Scientist: This site on the Fur family ferric uptake regulator from Verrucomicrobiota mixes greasy side chains, charges and exposed backbone. How does a nanobody cover the greasy parts while satisfying the polar ones?

The target is MAYKTRQRDAIWQVVVSSDRPLTPLDICEQAGKSVEGIGIATVYRALKQMIAEGQVRHIDIPGVQPHYEAASRTHHHFFLCERCQRLFDLVGCLRGISSLLPDGFRMKRHEIVIYGDCESCVGKA

The starting nanobody, numbered sequentially along its chain, is QVQLQESGGGLVQAGGSLRLSCAVSGISFRYFNAYWYRQAPGKQRELVAIIRGGNHQYYADSAKGRFTISRDNTKNTVYLQMDNLKPEDTAVYYCNARRFGKQYWGQGTQVTVSS

Modelled complex:
Amino acid sequence: MAYKTRQRDAIWQVVVSSDRPLTPLDICEQAGKSVEGIGIATVYRALKQMIAEGQVRHIDIPGVQPHYEAASRTHHHFFLCERCQRLFDLVGCLRGISSLLPDGFRMKRHEIVIYGDCESCVGKA
Amino acid sequence: QVQLQESGGGLVQAGGSLRLSCAVSGISFRYFNAYWYRQAPGKQRELVAIIRGGNHQYYADSAKGRFTISRDNTKNTVYLQMDNLKPEDTAVYYCNARRFGKQYWGQGTQVTVSS
């Protein structure tokens, strides 16, 4: 039981400390650096439980494998690198987004995904 | 050149308080996520607190209720206010900033809490 707790804690520490949303494979690789024996099935089970407990949010973008992040994040602005398929959180204020609305429309929420090449991929073939 | 420089460490009696600072130079810090880690002798480095863009905060269980992370974007500085310090908090404290796959570490500041 202590071993299972260490694996779950390692998975949580990877997710909560990450500067971007992660795939289950990303999480497995990173958590495996601190705790041996973490398999992908363990990662999926831990993520399912953490989502049910409200700790983790699933991010589903069409055509992209599922990503996961700590649920405490408040913004839904993302950048998807089309070359490496990494998803990045964007921070900042968007001025004038409500000006896109016709008169009489009321925005309840928004989500922005920007597509392109990340710094590591820019300028490569 | 990007540099992170921690300060504010020192010797304090149990129950006391310290405020750590992490001055960031060489980049505009406002869009980076900032982290405090600590490492006690013989232990692995552990996460203490995170402040993200939008001022969202996270605290490890060992820090909840006692530590407060904050940032001042005009001074390009991150802070860790540590209250009700315990001998178990004795460690080198490291500042870390991350964004878009890049990260930067400070050299650390020693915090020693005597009983």

Colleague: The structures and outcomes here are all predictions, with no measured affinities behind them.

Scientist: Take leucine in place of both Tyr35 and Ile50, with glutamate in place of Arg99. The binder's Tyr35 hydrogen-bonds to the backbone of target Ser17, Ile50 rests on Val16, and Arg99 grazes Asp19 and Leu90.

Colleague: That mutant badly underperforms the starting design in silico, with no reliable pose. Losing the tyrosine's bond may matter, but the mutations can't be separated.

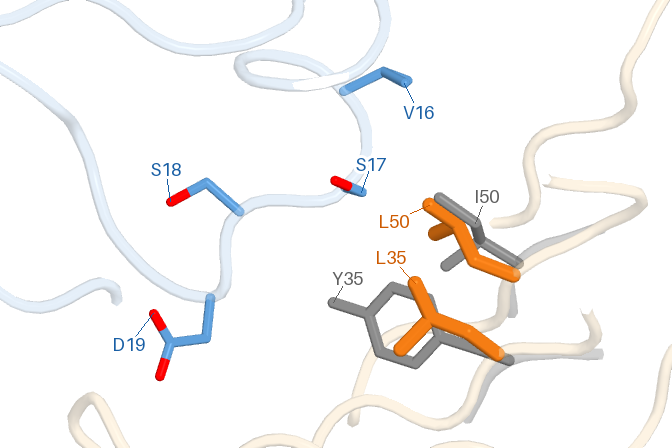
Leucines at 35 and 50 near target Val16, Ser17 and Asp19, with old side chains gray, new ones orange and target residues blue. Only one of the repeated predictions is pictured each time, with dashes for its possible hydrogen bonds; some don't hold up in repeat predictions, and the text doesn't count them.

Scientist: And lysine in place of CDR3's Gly101, whose backbone bonds to target Asp19?

Colleague: It is predicted to be severely damaging, leaving the placement uncertain. Perhaps the loop needs glycine's flexibility there.

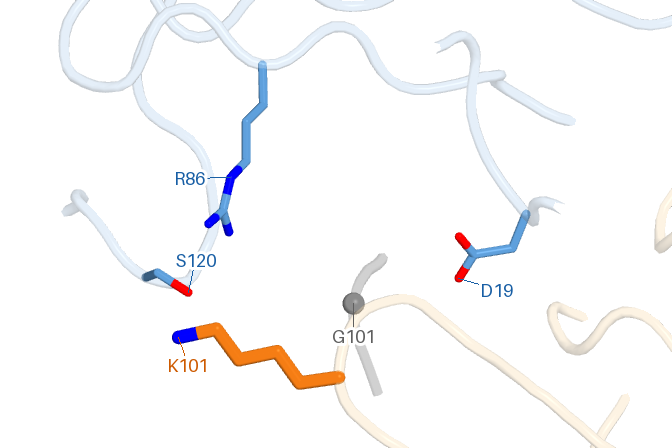
Lysine in place of Gly101, near target Asp19 and Arg86.

Scientist: CDR2's Tyr58 hydrogen-bonds to target Trp12 and lies against it and Val16. What about asparagine?

Colleague: It underperforms heavily in silico. No convincing complex emerges, probably because a small amide can't cover that hydrophobic helix face.

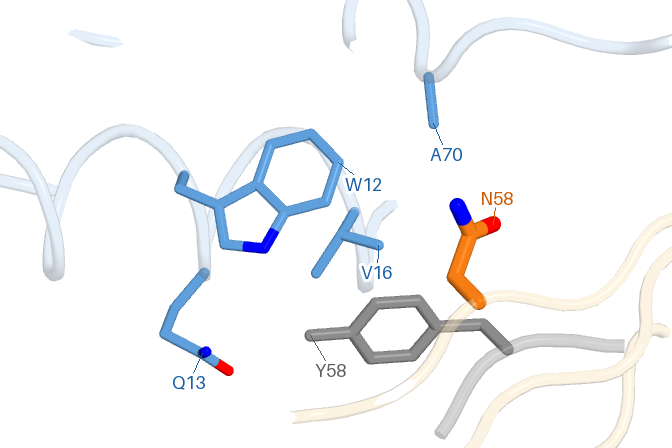
Asparagine in place of Tyr58, near target Trp12 and Val16.

Scientist: Tyrosine in place of Arg52, which bonds to the target's Val16 backbone?

Colleague: That is predicted to be advantageous and becomes the template, our best design so far. Tyr52 keeps the bond and leans on target Arg73, plausibly a better neighbor for a ring than for another positive charge.

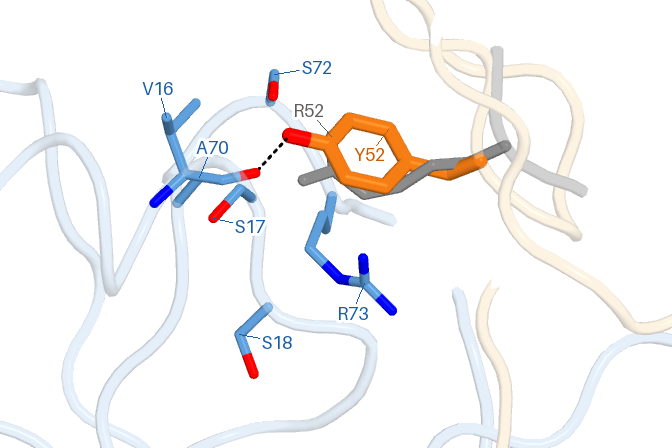
Tyrosine in place of Arg52, near target Val16 and Arg73.

Scientist: Now tyrosine in place of Asn33, tryptophan in place of Tyr52, and asparagine in place of His56. Asn33 skims target Ser18, Asp19 and Arg73, while His56 now touches Thr74 and bonds to its backbone.

Colleague: The mutant underperforms the template in silico. Tyr33 gains broad contact and a bond to Asp89, Trp52 meets Ser72 and Arg73, and Asn56 bonds to Thr74. But Val16 loses its bond from 52 and its contact with Ile50, and Gly101 releases Asp19. Those losses may outweigh the gains.

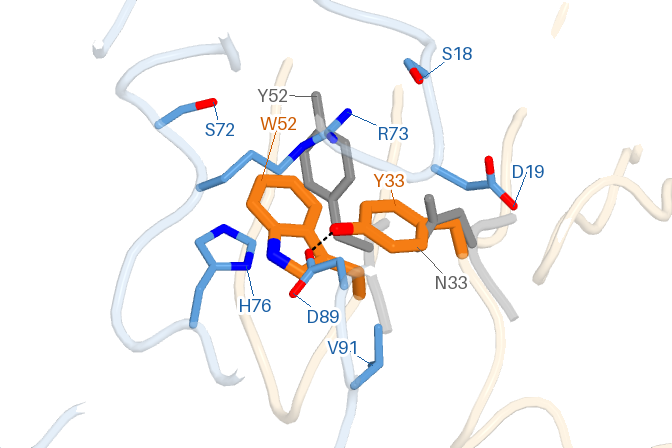
Tyrosine at 33 and tryptophan at 52, near target Asp19, Arg73 and Asp89.

Scientist: What about just serine in place of His56, the residue against target Thr74?

Colleague: It outperforms the template in silico and is carried forward. Ser56 bonds to the Ser72 backbone instead, so a small hydroxyl may fit more easily beside this loop.

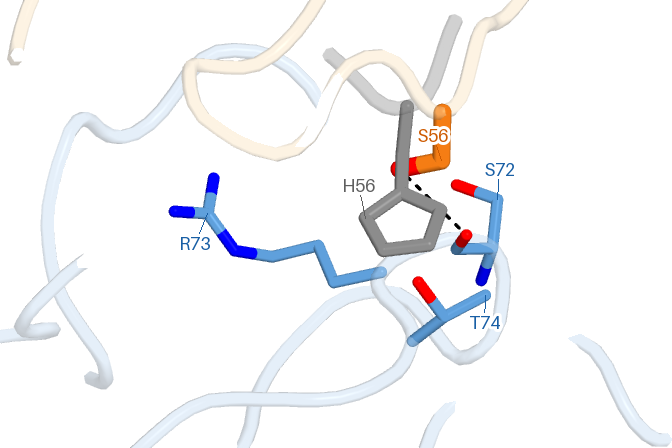
Serine in place of His56, near target Ser72 and Thr74.

Scientist: Phe100 sits against target Phe88, its backbone bonded to Asp19. Histidine there?

Colleague: It is predicted to be tolerated, with no real gain, so the template stays. Both contacts persist, suggesting either flat ring serves.

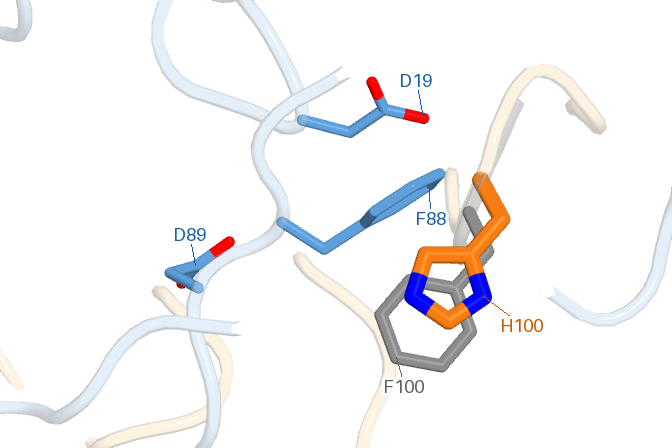
Histidine in place of Phe100, near target Asp19 and Phe88.

Scientist: Valine in place of Tyr52, which bridges target Val16 and Arg73?

Colleague: The prediction is strongly damaging, with no dependable pose. Valine can't make the side-chain bond and is probably too short to reach Arg73.

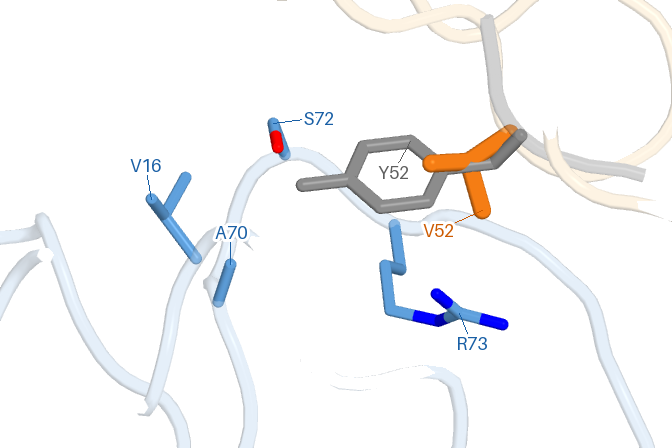
Valine in place of Tyr52, laid onto the earlier design's pose near target Val16 and Arg73.

Scientist: Arginine in place of Ile50, which rests on target Val16?

Colleague: In silico it underperforms by a wide margin and finds no clear placement. A long, charged side chain likely suits this nonpolar spot poorly.

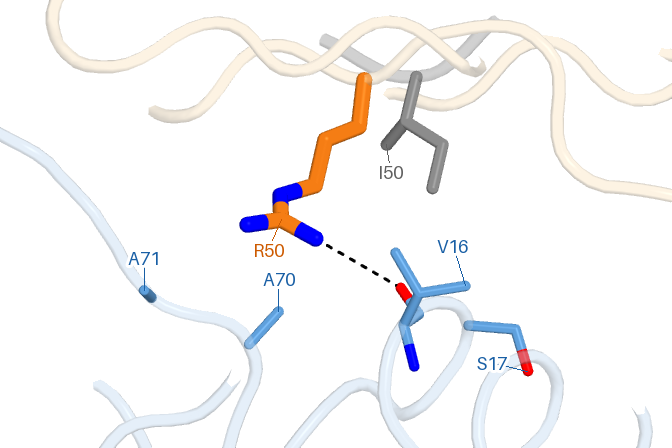
Arginine in place of Ile50, near target Val16 and Ser17.

Scientist: Phenylalanine in place of Tyr52, again facing target Val16 and Arg73?

Colleague: It is predicted to be damaging, though less so than valine. The ring still meets Arg73, but the Val16 bond goes, implying that the hydroxyl contributes.

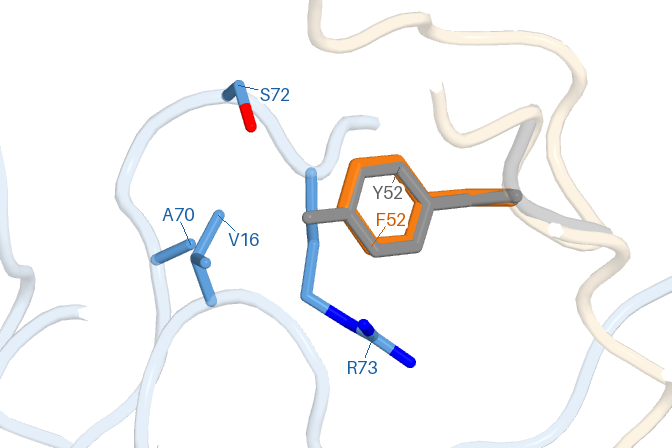
Phenylalanine in place of Tyr52, near target Val16 and Arg73.

Scientist: Consider asparagine in place of Tyr35, tryptophan in place of Ile50, and alanine in place of Arg98. Tyr35 and Arg98 bond to the target's Ser17 backbone, Arg98 also touches Asp19, and Ile50 covers Val16.

Colleague: Together they are predicted to be very damaging, and the pose is unresolved. Lost Ser17 bonds or crowding at Val16 could be responsible.

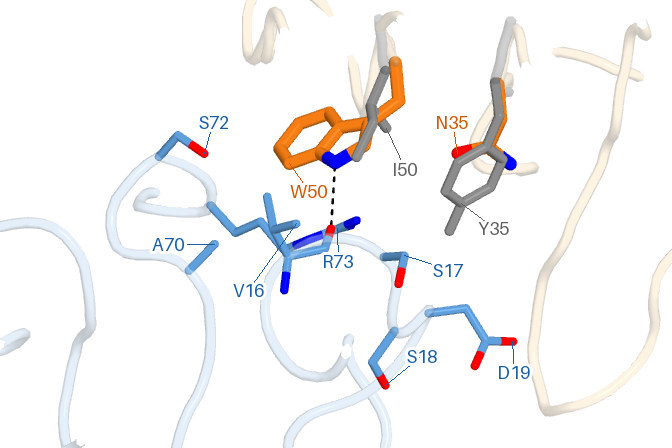
Tryptophan at 50 and asparagine at 35, near target Val16 and Ser17.

Scientist: And asparagine in place of Tyr31, valine in place of Ile50, and arginine in place of Tyr58? The originals cover target Val91, Val16 and Trp12.

Colleague: This mutant greatly underperforms in silico, without a trustworthy pose. Thinning three hydrophobic contacts at once is a plausible cause.

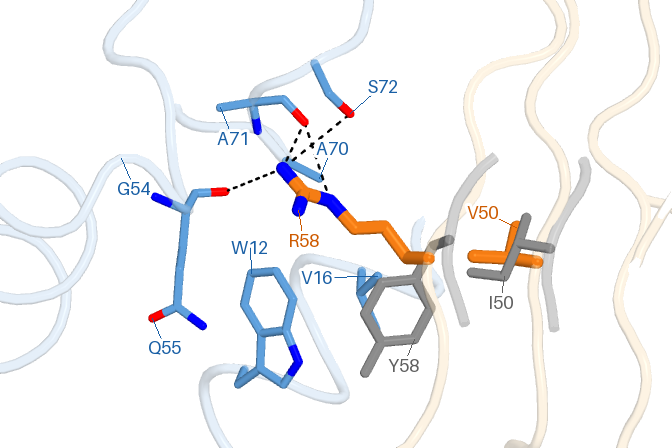
Arginine at 58 and valine at 50, near target Trp12 and Val16.

Scientist: Suppose we put proline in place of Ile50, serine in place of Gly53, and tyrosine in place of Gly54. Ile50 meets target Val16, and the glycines only brush Val91.

Colleague: That is predicted to be highly damaging. No firm pose appears. Proline might distort the strand entering CDR2, though its effect isn't isolated.

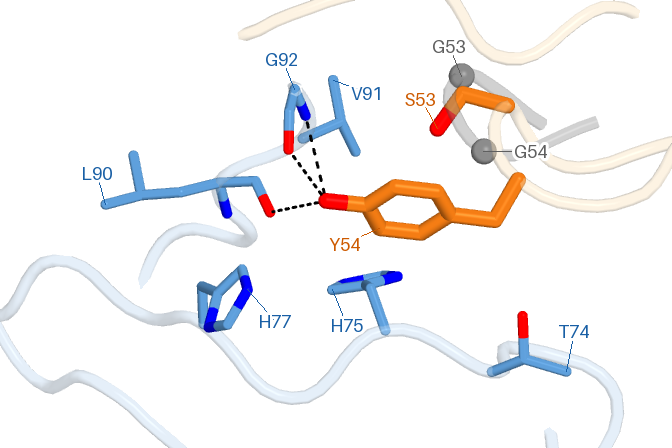
Tyrosine at 54 and serine at 53, near target Thr74 and Val91.

Scientist: Isoleucine in place of Gly54, phenylalanine in place of Tyr58, and aspartate in place of Phe100? The originals lie by target Val91, Trp12 and Phe88, respectively.

Colleague: It underperforms sharply in silico. Ile54 reaches Val91, Asp100 keeps the old contacts and pairs with Arg86, and Arg99's backbone bonds to Asp19. However, Phe58 lacks the Trp12 bond and Arg98 leaves Asp19. Those losses, or an acid near Asp19, may explain it.

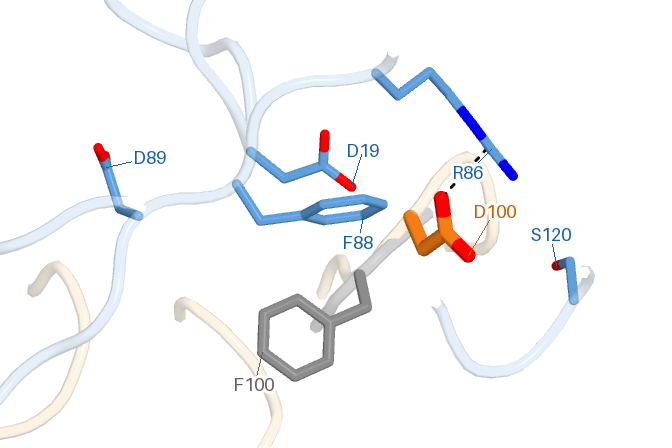
Aspartate in place of Phe100, near target Asp19, Arg86 and Phe88.

Scientist: Glutamate in place of Tyr52, between target Val16 and Arg73?

Colleague: It is predicted to be deeply damaging, with no settled pose despite the positive charge nearby. A carboxylate can't donate a hydrogen bond to a backbone carbonyl, which may be what this position needs.

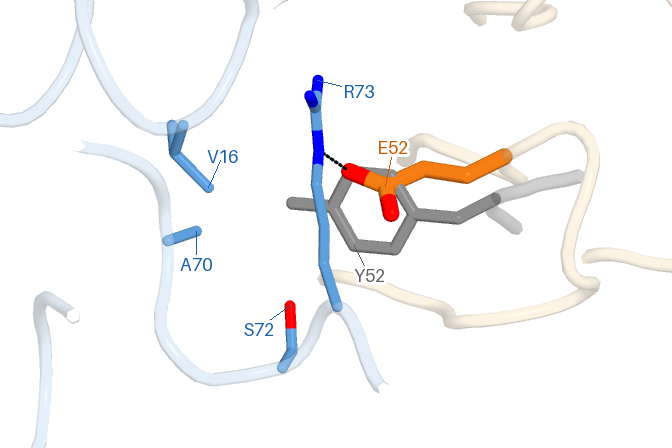
Glutamate in place of Tyr52, near target Val16 and Arg73.

Scientist: Lysine in place of Arg98, which bonds to the target's Ser17 backbone and touches Asp19?

Colleague: It is predicted to be tolerated, about level with the template, which stays. Lys98 loses Asp19 but keeps the Ser17 bond, apparently the more useful contact.

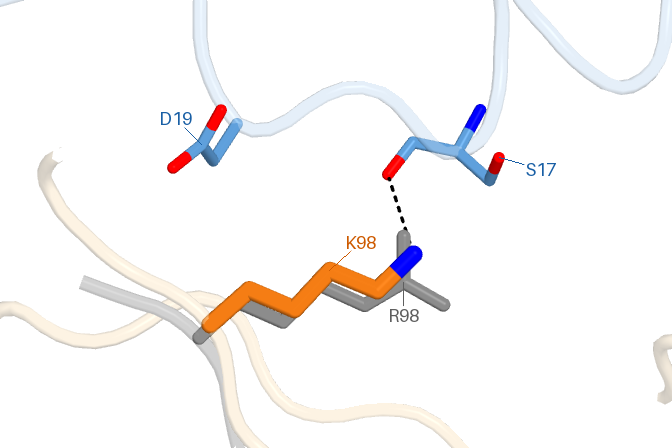
Lysine in place of Arg98, near target Ser17 and Asp19.

Scientist: Take threonine in place of Gly53, glutamate in place of Gly54, and histidine in place of Phe100. The glycines skim target Val91, and Phe100 meets Phe88 and Asp19.

Colleague: The mutant outperforms the template in silico and replaces it. Thr53 rests on Val91, while Glu54 forms a salt bridge with Arg73 and bonds to the Thr74 backbone. His100 keeps both contacts, though Ser56 loses its Ser72 bond and Arg98 leaves Asp19. Histidine alone was neutral, so the gain probably comes from 53, 54 or both.

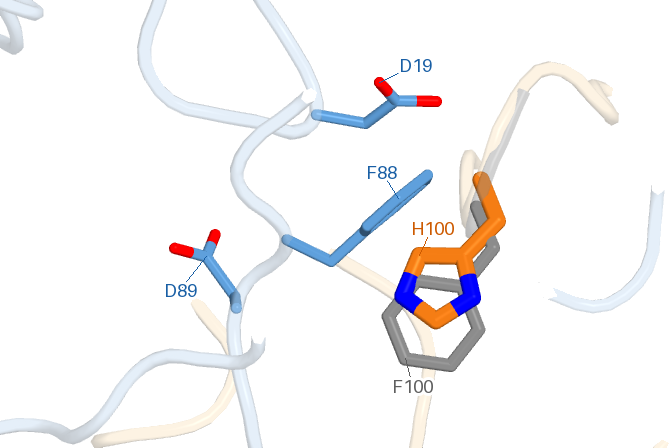
Histidine in place of Phe100, near target Asp19, Phe88 and Asp89.

Scientist: What about asparagine in place of Tyr35, tryptophan in place of Thr53, and serine in place of Arg98? Thr53 touches target Val91, and the other two bond to Ser17.

Colleague: It falls far short, underperforming in silico. Trp53 meets His76 and Val91 and bonds to Asp89, Ser98 touches Asp19, and Arg99's backbone bonds to it. Yet Asn35 makes no lasting contact and both Ser17 bonds vanish, a likely cause.

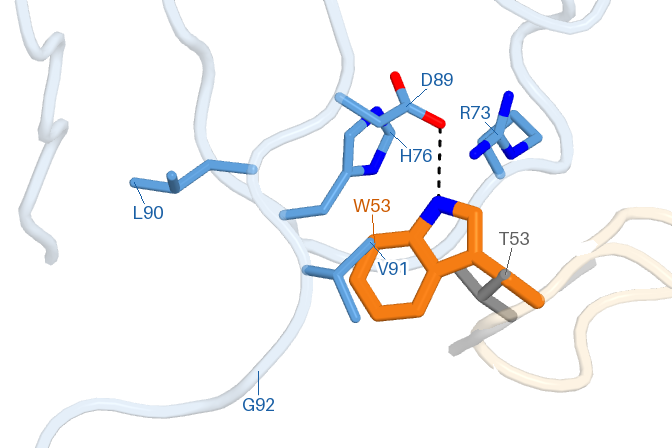
Tryptophan in place of Thr53, near target His76, Asp89 and Val91.

Scientist: Which design comes out best?

Colleague: The one with Tyr52, Thr53, Glu54, Ser56 and His100. It far outperforms the start in silico, with a confidently modelled interface.

Its sequence is QVQLQESGGGLVQAGGSLRLSCAVSGISFRYFNAYWYRQAPGKQRELVAIIYTENSQYYADSAKGRFTISRDNTKNTVYLQMDNLKPEDTAVYYCNARRHGKQYWGQGTQVTVSS

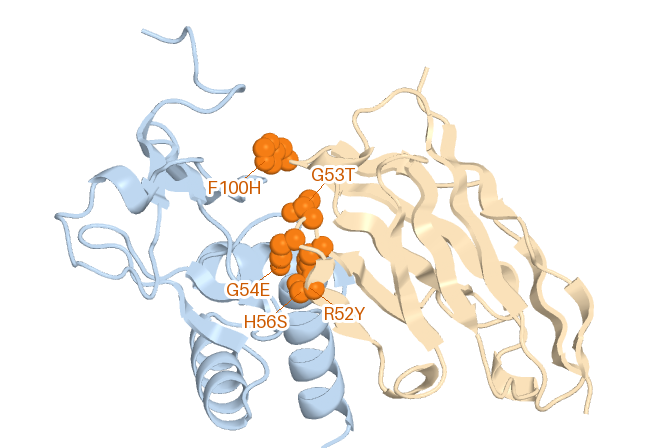
The final complex, target pale blue and binder pale orange, with side chains that differ from the start as orange spheres.

Scientist: So what does this target want from a binder?

Colleague: The predictions favor covering its Trp12 and Val16 with Tyr58 and Ile50, and bonding to its backbone: Tyr52 to Val16, Tyr35 and arginine or lysine at 98 to Ser17, and the main chain of 100 and Gly101 to Asp19. They favor a ring at 100 against Phe88, a small serine at 56, and Tyr31 by Val91. Thr53 on Val91 and Glu54 at Arg73 are supported only together. They disfavor arginine at 50, asparagine at 58, lysine at 101, any tested replacement for Tyr52, and trading established hydrogen bonds for new contacts around Asp89.